# Substitutions in a minibinder against a bacteriocin immunity protein

An isoleucine projects from a helix of the target, a bacteriocin immunity protein, and meets the first helix of a 66-residue minibinder. All structures and binding outcomes described here are computed predictions rather than measurements.

Target sequence: MKWFAGGQDRGKQVSVLINELLNELNDSRNIQLKHILIDYKDKLNKQQASVPFLLSQLNIEMAKAIQHDSSELSLKQKDIIKKITSLSNIRYGY

Starting binder: SKAVQIRIANFALSLFLTEDEEDENRIVESLAKFLKENGVDYKEKFANIPGKPSLAEKGKEAWDSQ

Predicted starting complex, target first:
């Protein structure tokens, strides 16, 4: 399977999408989500762990942040999140 | 386990993000089945998804029918 062609590309694609989502978020309503996005952008840029691992953790942390913030997101914001999750939705032996 | 947590997080995001009722119902059924197969209680996993208060009851119904 060739999931690894563009592993650095996938990390860069997610970083771009994170920036797009951050530009769409309101600081007062999505504080935890914003924190998680900034944190993982930094981790991806610094290559602090493998891209598949970082994206898998990002998915978990985004889910927790969205539930904690309890704010409903716009269709545009949700669409960006869908793009991020599709890049991170790697089947790890299921 | 880690794999179970990843799948549950993906299910939760999918439920939060979906806008189609048929897709929502399929995801609810899939999550309820997954939780039961892995011995994980359903209540917390369907509760408090923003903008979807009906999922608590849908999740219970799907769980009960597994």
């Amino acid at each position: 399977m060739k999931w690894f062609a563009g592993g650095q590309d996938r990390g860069k694609q997610v970083s771009v999408l994170i920036n797009e989502l951050l530009n769409e978020l309101n600081d007062s309503r999505n504080i935890q989500l914003k924190h998680i996005l900034i944190d993982y952008k930094d981790k991806l840029n610094k290559q602090q762990a493998s891209v598949p691992f970082l994206l898998s953790q990002l998915n978990i942390e985004m889910a927790k942040a969205i539930q904690h913030d309890s704010s409903e997101l716009s269709l545009k914001q949700k669409d960006i999140i869908k793009k991020i999750t599709s890049l991170s939705n790697i089947r790890y032996g299921y | 386990s880690k794999a179970v947590q990843i799948r549950i997080a993906n299910f939760a995001l999918s439920l939060f993000l979906t806008e189609d009722e048929e897709d929502e119902n399929r995801i609810v059924e899939s999550l309820a089945k997954f939780l039961k197969e892995n011995g994980v209680d359903y209540k917390e996993k369907f509760a408090n998804i923003p903008g979807k208060p009906s999922l608590a009851e849908k999740g219970k119904e799907a769980w009960d029918s597994q």

Each mutant is made from the template, the best design so far, and compared with it.

## 1. K2F

Binder Lys2, in helix 1, hydrogen-bonds to target Gln57. Is predicted binding worse or better with K2F?

Far better, and this mutant becomes the template. Phe2 lies against target Phe53, Gln57 and Ile60, and the binder's Ala47 backbone gains a hydrogen bond to target Gln67. Covering a largely nonpolar patch may help, as may simply removing lysine's charge.

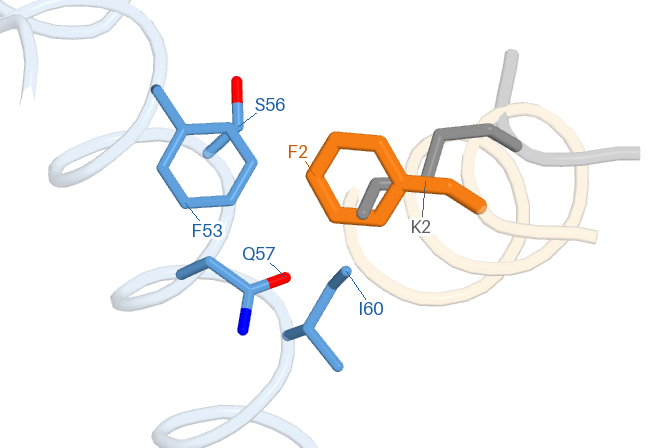
K2F, with the old side chain gray, the new one orange, and target Phe53, Ser56, Gln57 and Ile60 blue. Dashes in these pictures mark polar contacts in a single prediction; the text follows the consensus of the predictions, so the two can differ.

## 2. I6L

Binder Ile6, a helical turn along, rests on target Ser56 and Ile60. Following I6L, how does the binder compare with the template?

It is predicted to bind better, and I6L is kept. Leu6 retains those partners and reaches target Tyr92, although binder Phe2 leaves target Phe53. Leucine, unbranched next to the backbone, may sit more comfortably here.

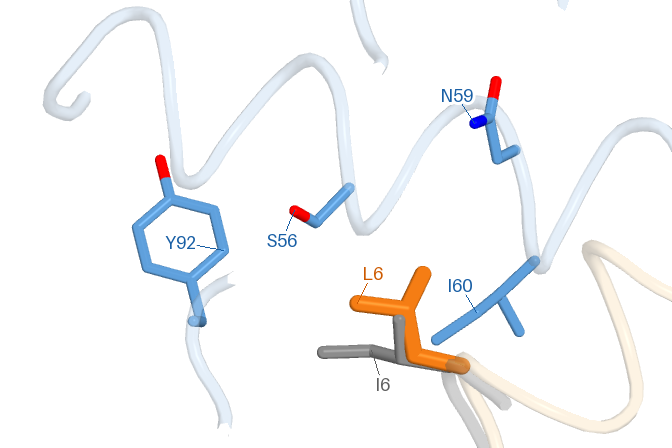
I6L beside target Ser56, Asn59, Ile60 and Tyr92.

## 3. F16Y

Binder Phe16, late in helix 1, contacts target Ile66, Leu73 and Lys78. How is modelled binding affected by F16Y?

Negatively, so the template stands. Tyr16 keeps those contacts and hydrogen-bonds to the target's Leu73 backbone, but binder Asn10 loses its bond to target Asn59, and binder Leu13 leaves target Met62. Accommodating the hydroxyl probably disturbs the helix's fit.

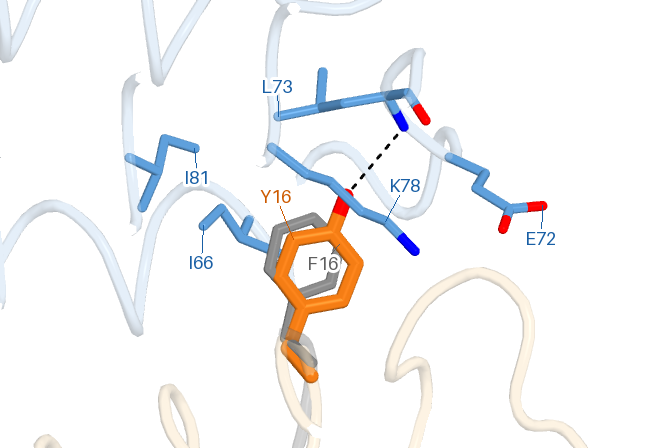
F16Y among target Ile66, Glu72, Leu73, Lys78 and Ile81.

## 4. E44R

Binder Glu44, in helix 3, hydrogen-bonds through its backbone to target Gln67. Does E44R undermine what the template already does well?

Yes, predicted binding weakens, and Glu44 stays. Arg44 preserves the backbone bond, and only the contact between binder Leu13 and target Met62 disappears. The charge reversal may matter, but the contacts offer no clear explanation.

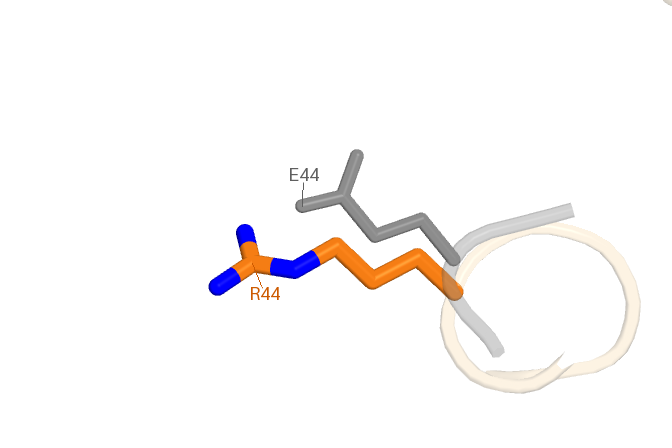
E44R, with no target residue near enough to draw.

## 5. A47S

The backbone of binder Ala47, in a loop, also bonds to target Gln67. If the A47S mutant were made, would it lose grip?

Yes, its grip is expected to loosen, so it is set aside. Ser47 has no stable target contact, and target Gln67 also loses its backbone bonds with binder Glu44 and Lys45 and its packing with binder Ile49. Serine may favor a different loop shape.

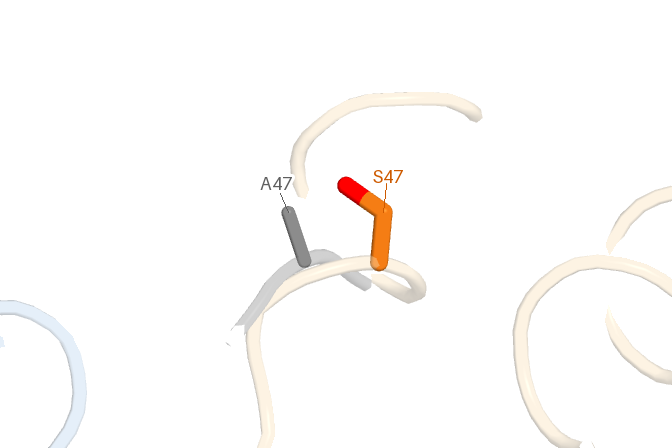
A47S, with no target residue within drawing range.

## 6. L17Q

Binder Leu17, in helix 1, nestles among target Lys78, Ile81 and Lys82. Is the L17Q mutant worse at binding than the template?

Yes, it is predicted to be far worse, and Leu17 stays. The mutant cannot be placed reliably on the target, so its contacts are unknown. A polar amide probably suits neither the isoleucine nor the hydrocarbon stems of the lysines.

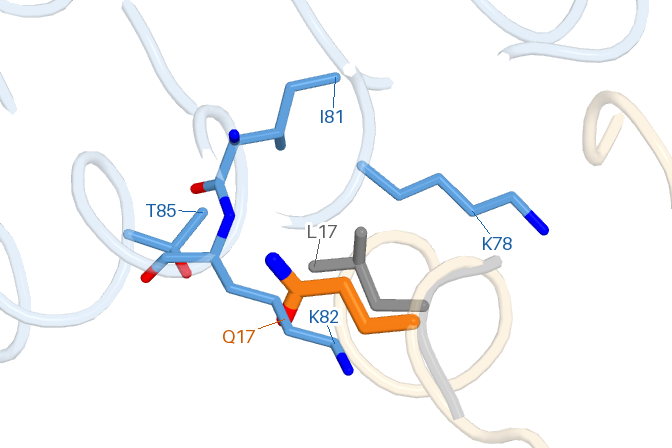
L17Q laid onto the earlier design's pose, with target Lys78, Ile81, Lys82 and Thr85.

## 7. F16I

Binder Phe16 still lies against target Ile66, Leu73 and Lys78. Is computed binding worse or better with F16I?

Better, and F16I joins the template. Ile16 packs only against target Ile66, while binder Leu13 and Pro50 lose target Met62 and Glu72, respectively. These losses do not explain the gain, though the tyrosine result also suggests that room here is limited.

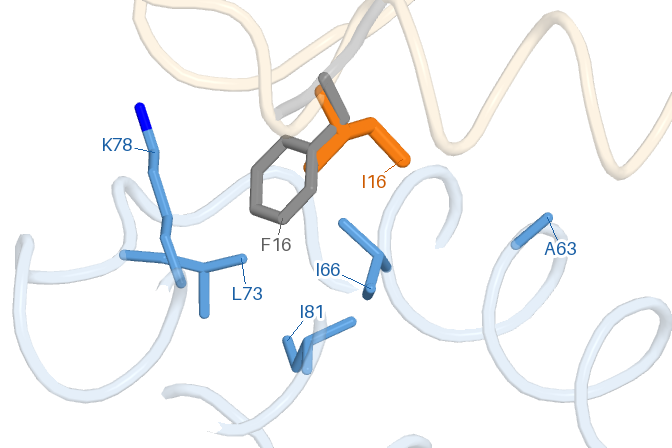
F16I near target Ala63, Ile66, Leu73, Lys78 and Ile81.

## 8. P50Q

Binder Pro50, in a loop, sits on target Ile66, Ser70 and Ser71. Following P50Q, how does the binder compare with the template?

It is predicted to bind far worse and is dropped. Gln50 only grazes target Gln67 and Ser70, and binder Glu44, Lys45 and Ala47 all lose their backbone bonds to Gln67. Proline's rigid ring probably holds this stretch in position.

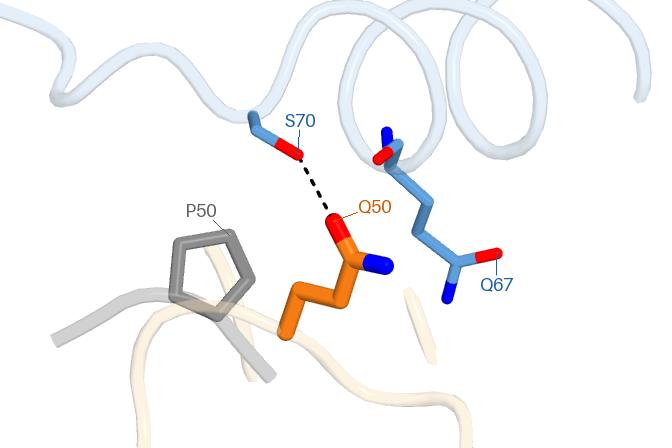
P50Q, with the old binder laid onto the new pose, beside target Gln67 and Ser70.

## 9. P50Y

Binder Pro50 again starts against target Ile66, Ser70 and Ser71. How is predicted binding affected by P50Y?

Very negatively, so proline remains. Tyr50 merely brushes target Gln67, and the same backbone bonds vanish. An amide and an aromatic ring fare alike, which points to a need for proline's compact shape and backbone constraint.

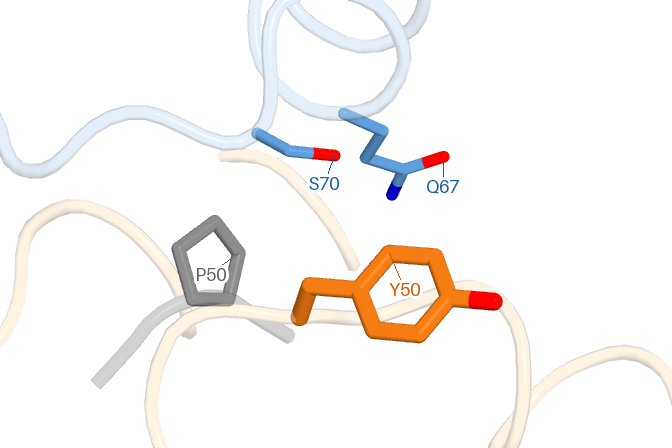
P50Y, with the old binder superimposed on the new pose, near target Gln67 and Ser70.

## 10. R7W

Binder Arg7, in helix 1, touches target Tyr94 in the starting design but has no lasting partner in the template. Does R7W undermine the template's binding?

No, it keeps pace in the prediction, and the template is unchanged. Trp7 packs against target Tyr94, but this residue ends the chain and may be too mobile to offer much support.

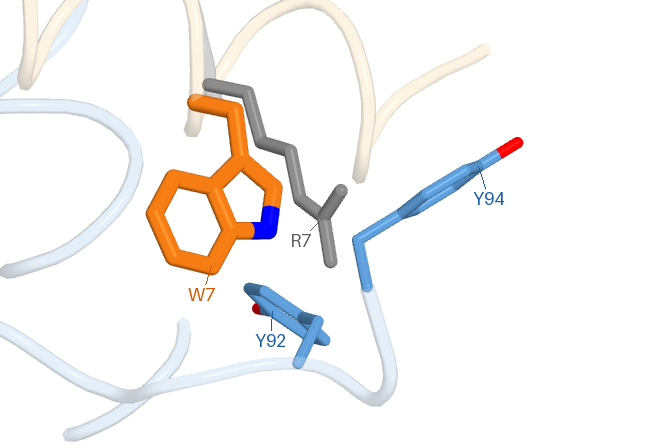
R7W beside target Tyr92 and Tyr94.

## 11. A12I

Binder Ala12, midway along helix 1, scarcely reaches target Ala63 and Gln67. If the A12I mutant were made, would it lose grip?

No, its grip is expected to tighten, and A12I is carried forward. Ile12 packs against both residues, and binder Leu13 regains target Met62. The larger nonpolar side chain appears to fill a gap that alanine leaves open.

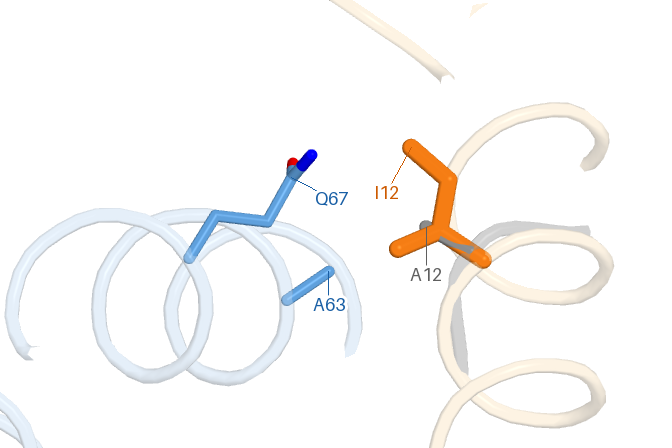
A12I with target Ala63 and Gln67.

## 12. L6S

Binder Leu6 now contacts target Ser56 and Ile60. Is the L6S mutant worse at binding than the template?

No, it is predicted to be about equivalent, and Leu6 stays. Ser6 only skims those residues. Leucine's packing therefore seems dispensable in this template, and the earlier gain may owe more to removing isoleucine.

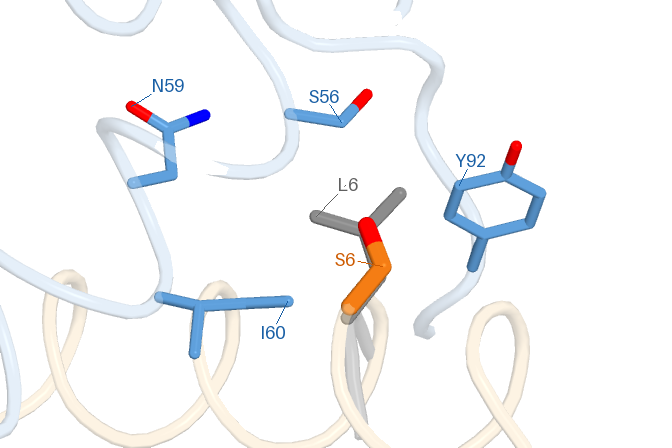
L6S near target Ser56, Asn59, Ile60 and Tyr92.

## 13. A9M

Binder Ala9, in helix 1, rests on target Ile60. Is modelled binding worse or better with A9M?

Worse, so alanine is retained. Met9 reaches target Ile60, Ala63 and Lys64, and binder Asn48 and Pro50 gain contacts with target Gln67. However, binder Phe2 leaves target Phe53, Ser56 and Ile60. The added bulk probably levers the start of the helix away.

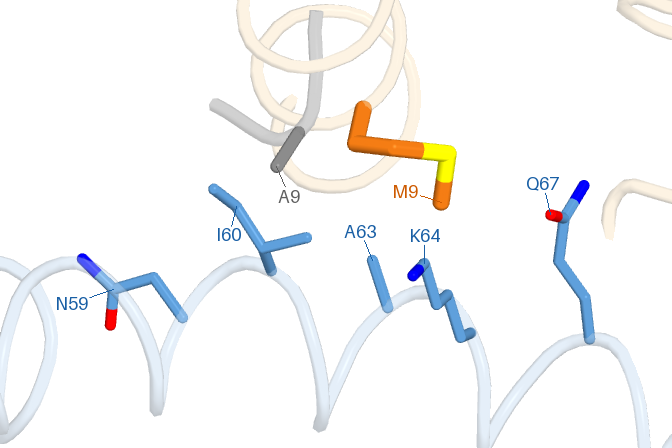
A9M among target Asn59, Ile60, Ala63, Lys64 and Gln67.

## 14. A47K

Binder Ala47 meets target Gln67 through a backbone hydrogen bond. Following A47K, how does the binder compare with the template?

It is predicted to bind comparably, and the template stands. Lys47 keeps the bond, which plausibly depends more on the loop's shape than on side-chain size.

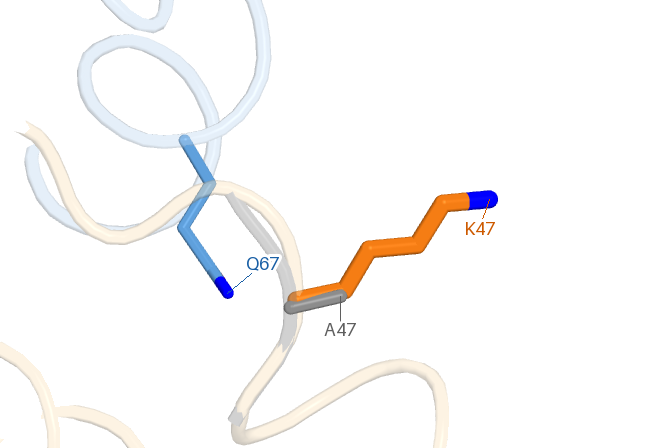
A47K beside target Gln67.

## 15. L17Y

Binder Leu17 lies against target Lys78, Ile81 and Lys82. How is computed binding affected by L17Y?

Hardly at all, so leucine stays. Tyr17 keeps these partners and adds target Thr85. Its ring presumably supplies the nonpolar surface that glutamine lacks, while the extra reach brings no evident benefit.

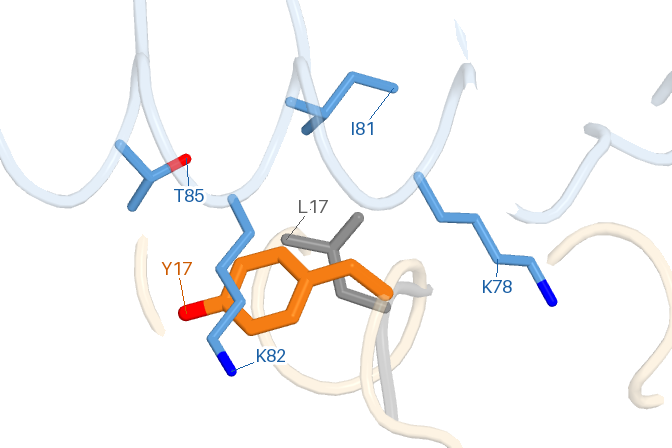
L17Y with target Lys78, Ile81, Lys82 and Thr85.

## 16. A47Q

Binder Ala47 still offers its backbone to target Gln67. Does A47Q undermine what the template does well?

No, predicted binding holds level, and the template is unchanged. Gln47 keeps the bond, and binder Asn48 gains packing against target Gln67. With lysine and glutamine both tolerated, the earlier loss looks particular to serine.

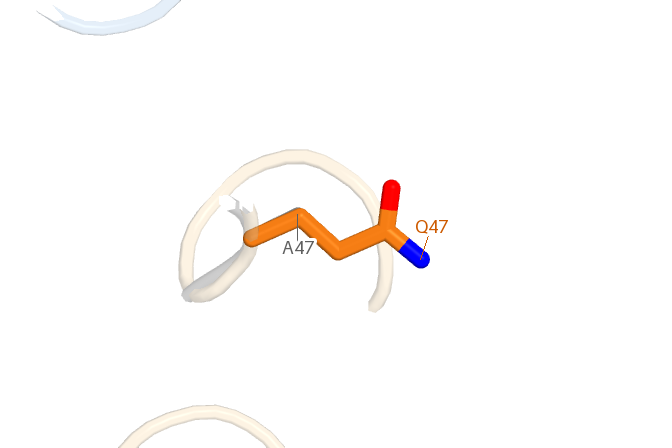
A47Q, with no target residue close enough to show.

## 17. Q66L

Binder Gln66, the last residue of the chain, has no consistent target contact. If the Q66L mutant were made, would it lose grip?

No, its expected grip is about the same, and Gln66 stays. Leu66 finds no stable partner either, as would suit a position outside the interface.

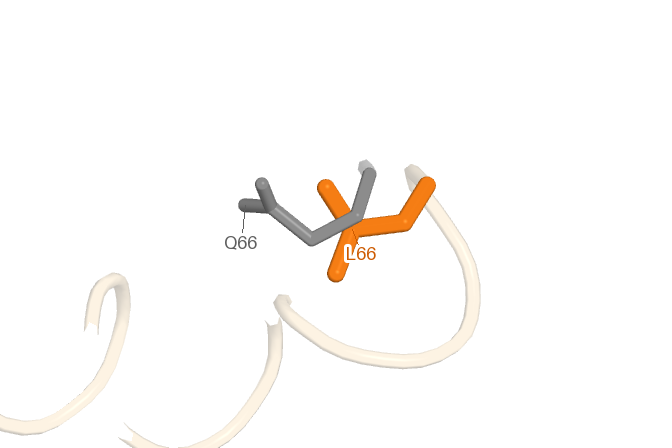
Q66L, with no target residue near enough to appear.

## 18. F2N

Binder Phe2 covers target Phe53, Ser56, Gln57 and Ile60. Is the F2N mutant worse at binding than the template?

No, it is predicted to be roughly equivalent, and Phe2 remains. Asn2 makes only glancing contact with target Gln57 and Ile60. The large gain from K2F may thus reflect the removal of lysine, or the later substitutions may make the ring unnecessary.

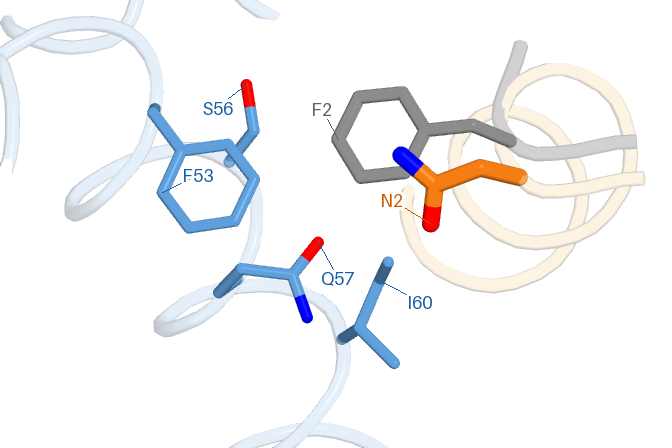
F2N beside target Phe53, Ser56, Gln57 and Ile60.

## What this target wants from a binder

The best design is K2F/I6L/A12I/F16I. It is predicted to bind far better than the starting binder, and its interface is modelled with confidence.

Final sequence: SFAVQLRIANFILSLILTEDEEDENRIVESLAKFLKENGVDYKEKFANIPGKPSLAEKGKEAWDSQ

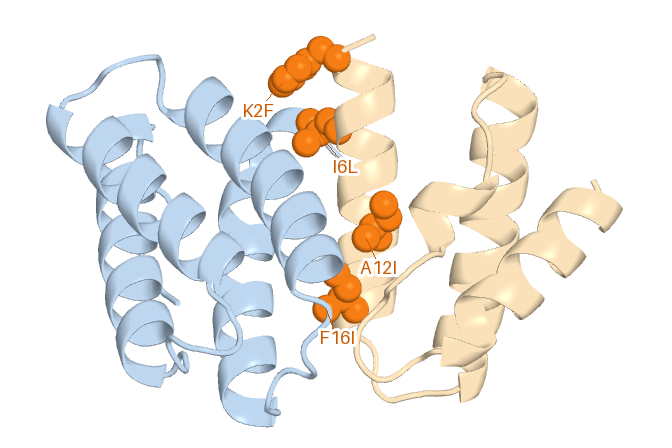
The final complex, with the target pale blue, the binder pale orange, and side chains that differ from the start as orange spheres.

The predictions favor a mostly nonpolar face on binder helix 1, sized to fit each site. That means a small alanine at position 9 against target Ile60, isoleucine at 12 against target Ala63 and Gln67, and isoleucine in preference to an aromatic ring at 16 against target Ile66. Binder position 17 needs a substantial nonpolar surface, from leucine or tyrosine, near target Ile81. Binder Asn10 bonds to target Asn59, binder Leu13 covers target Met62 and Ala63, and binder Glu19 forms a salt bridge with target Lys78, though no mutant tests these binder positions.

They also favor a second anchor, where the backbones of binder Glu44, Lys45 and Ala47 bond to target Gln67, apparently supported by binder Pro50. Binder positions 2, 6, 7 and 66 are more forgiving, although lysine at 2 and isoleucine at 6 fare less well than their replacements.

The changes predicted to cost most are replacing binder Pro50 and putting glutamine at 17, followed by methionine at 9, tyrosine at 16, arginine at 44 and serine at 47. A new contact is no guarantee of better predicted binding, especially when it displaces others.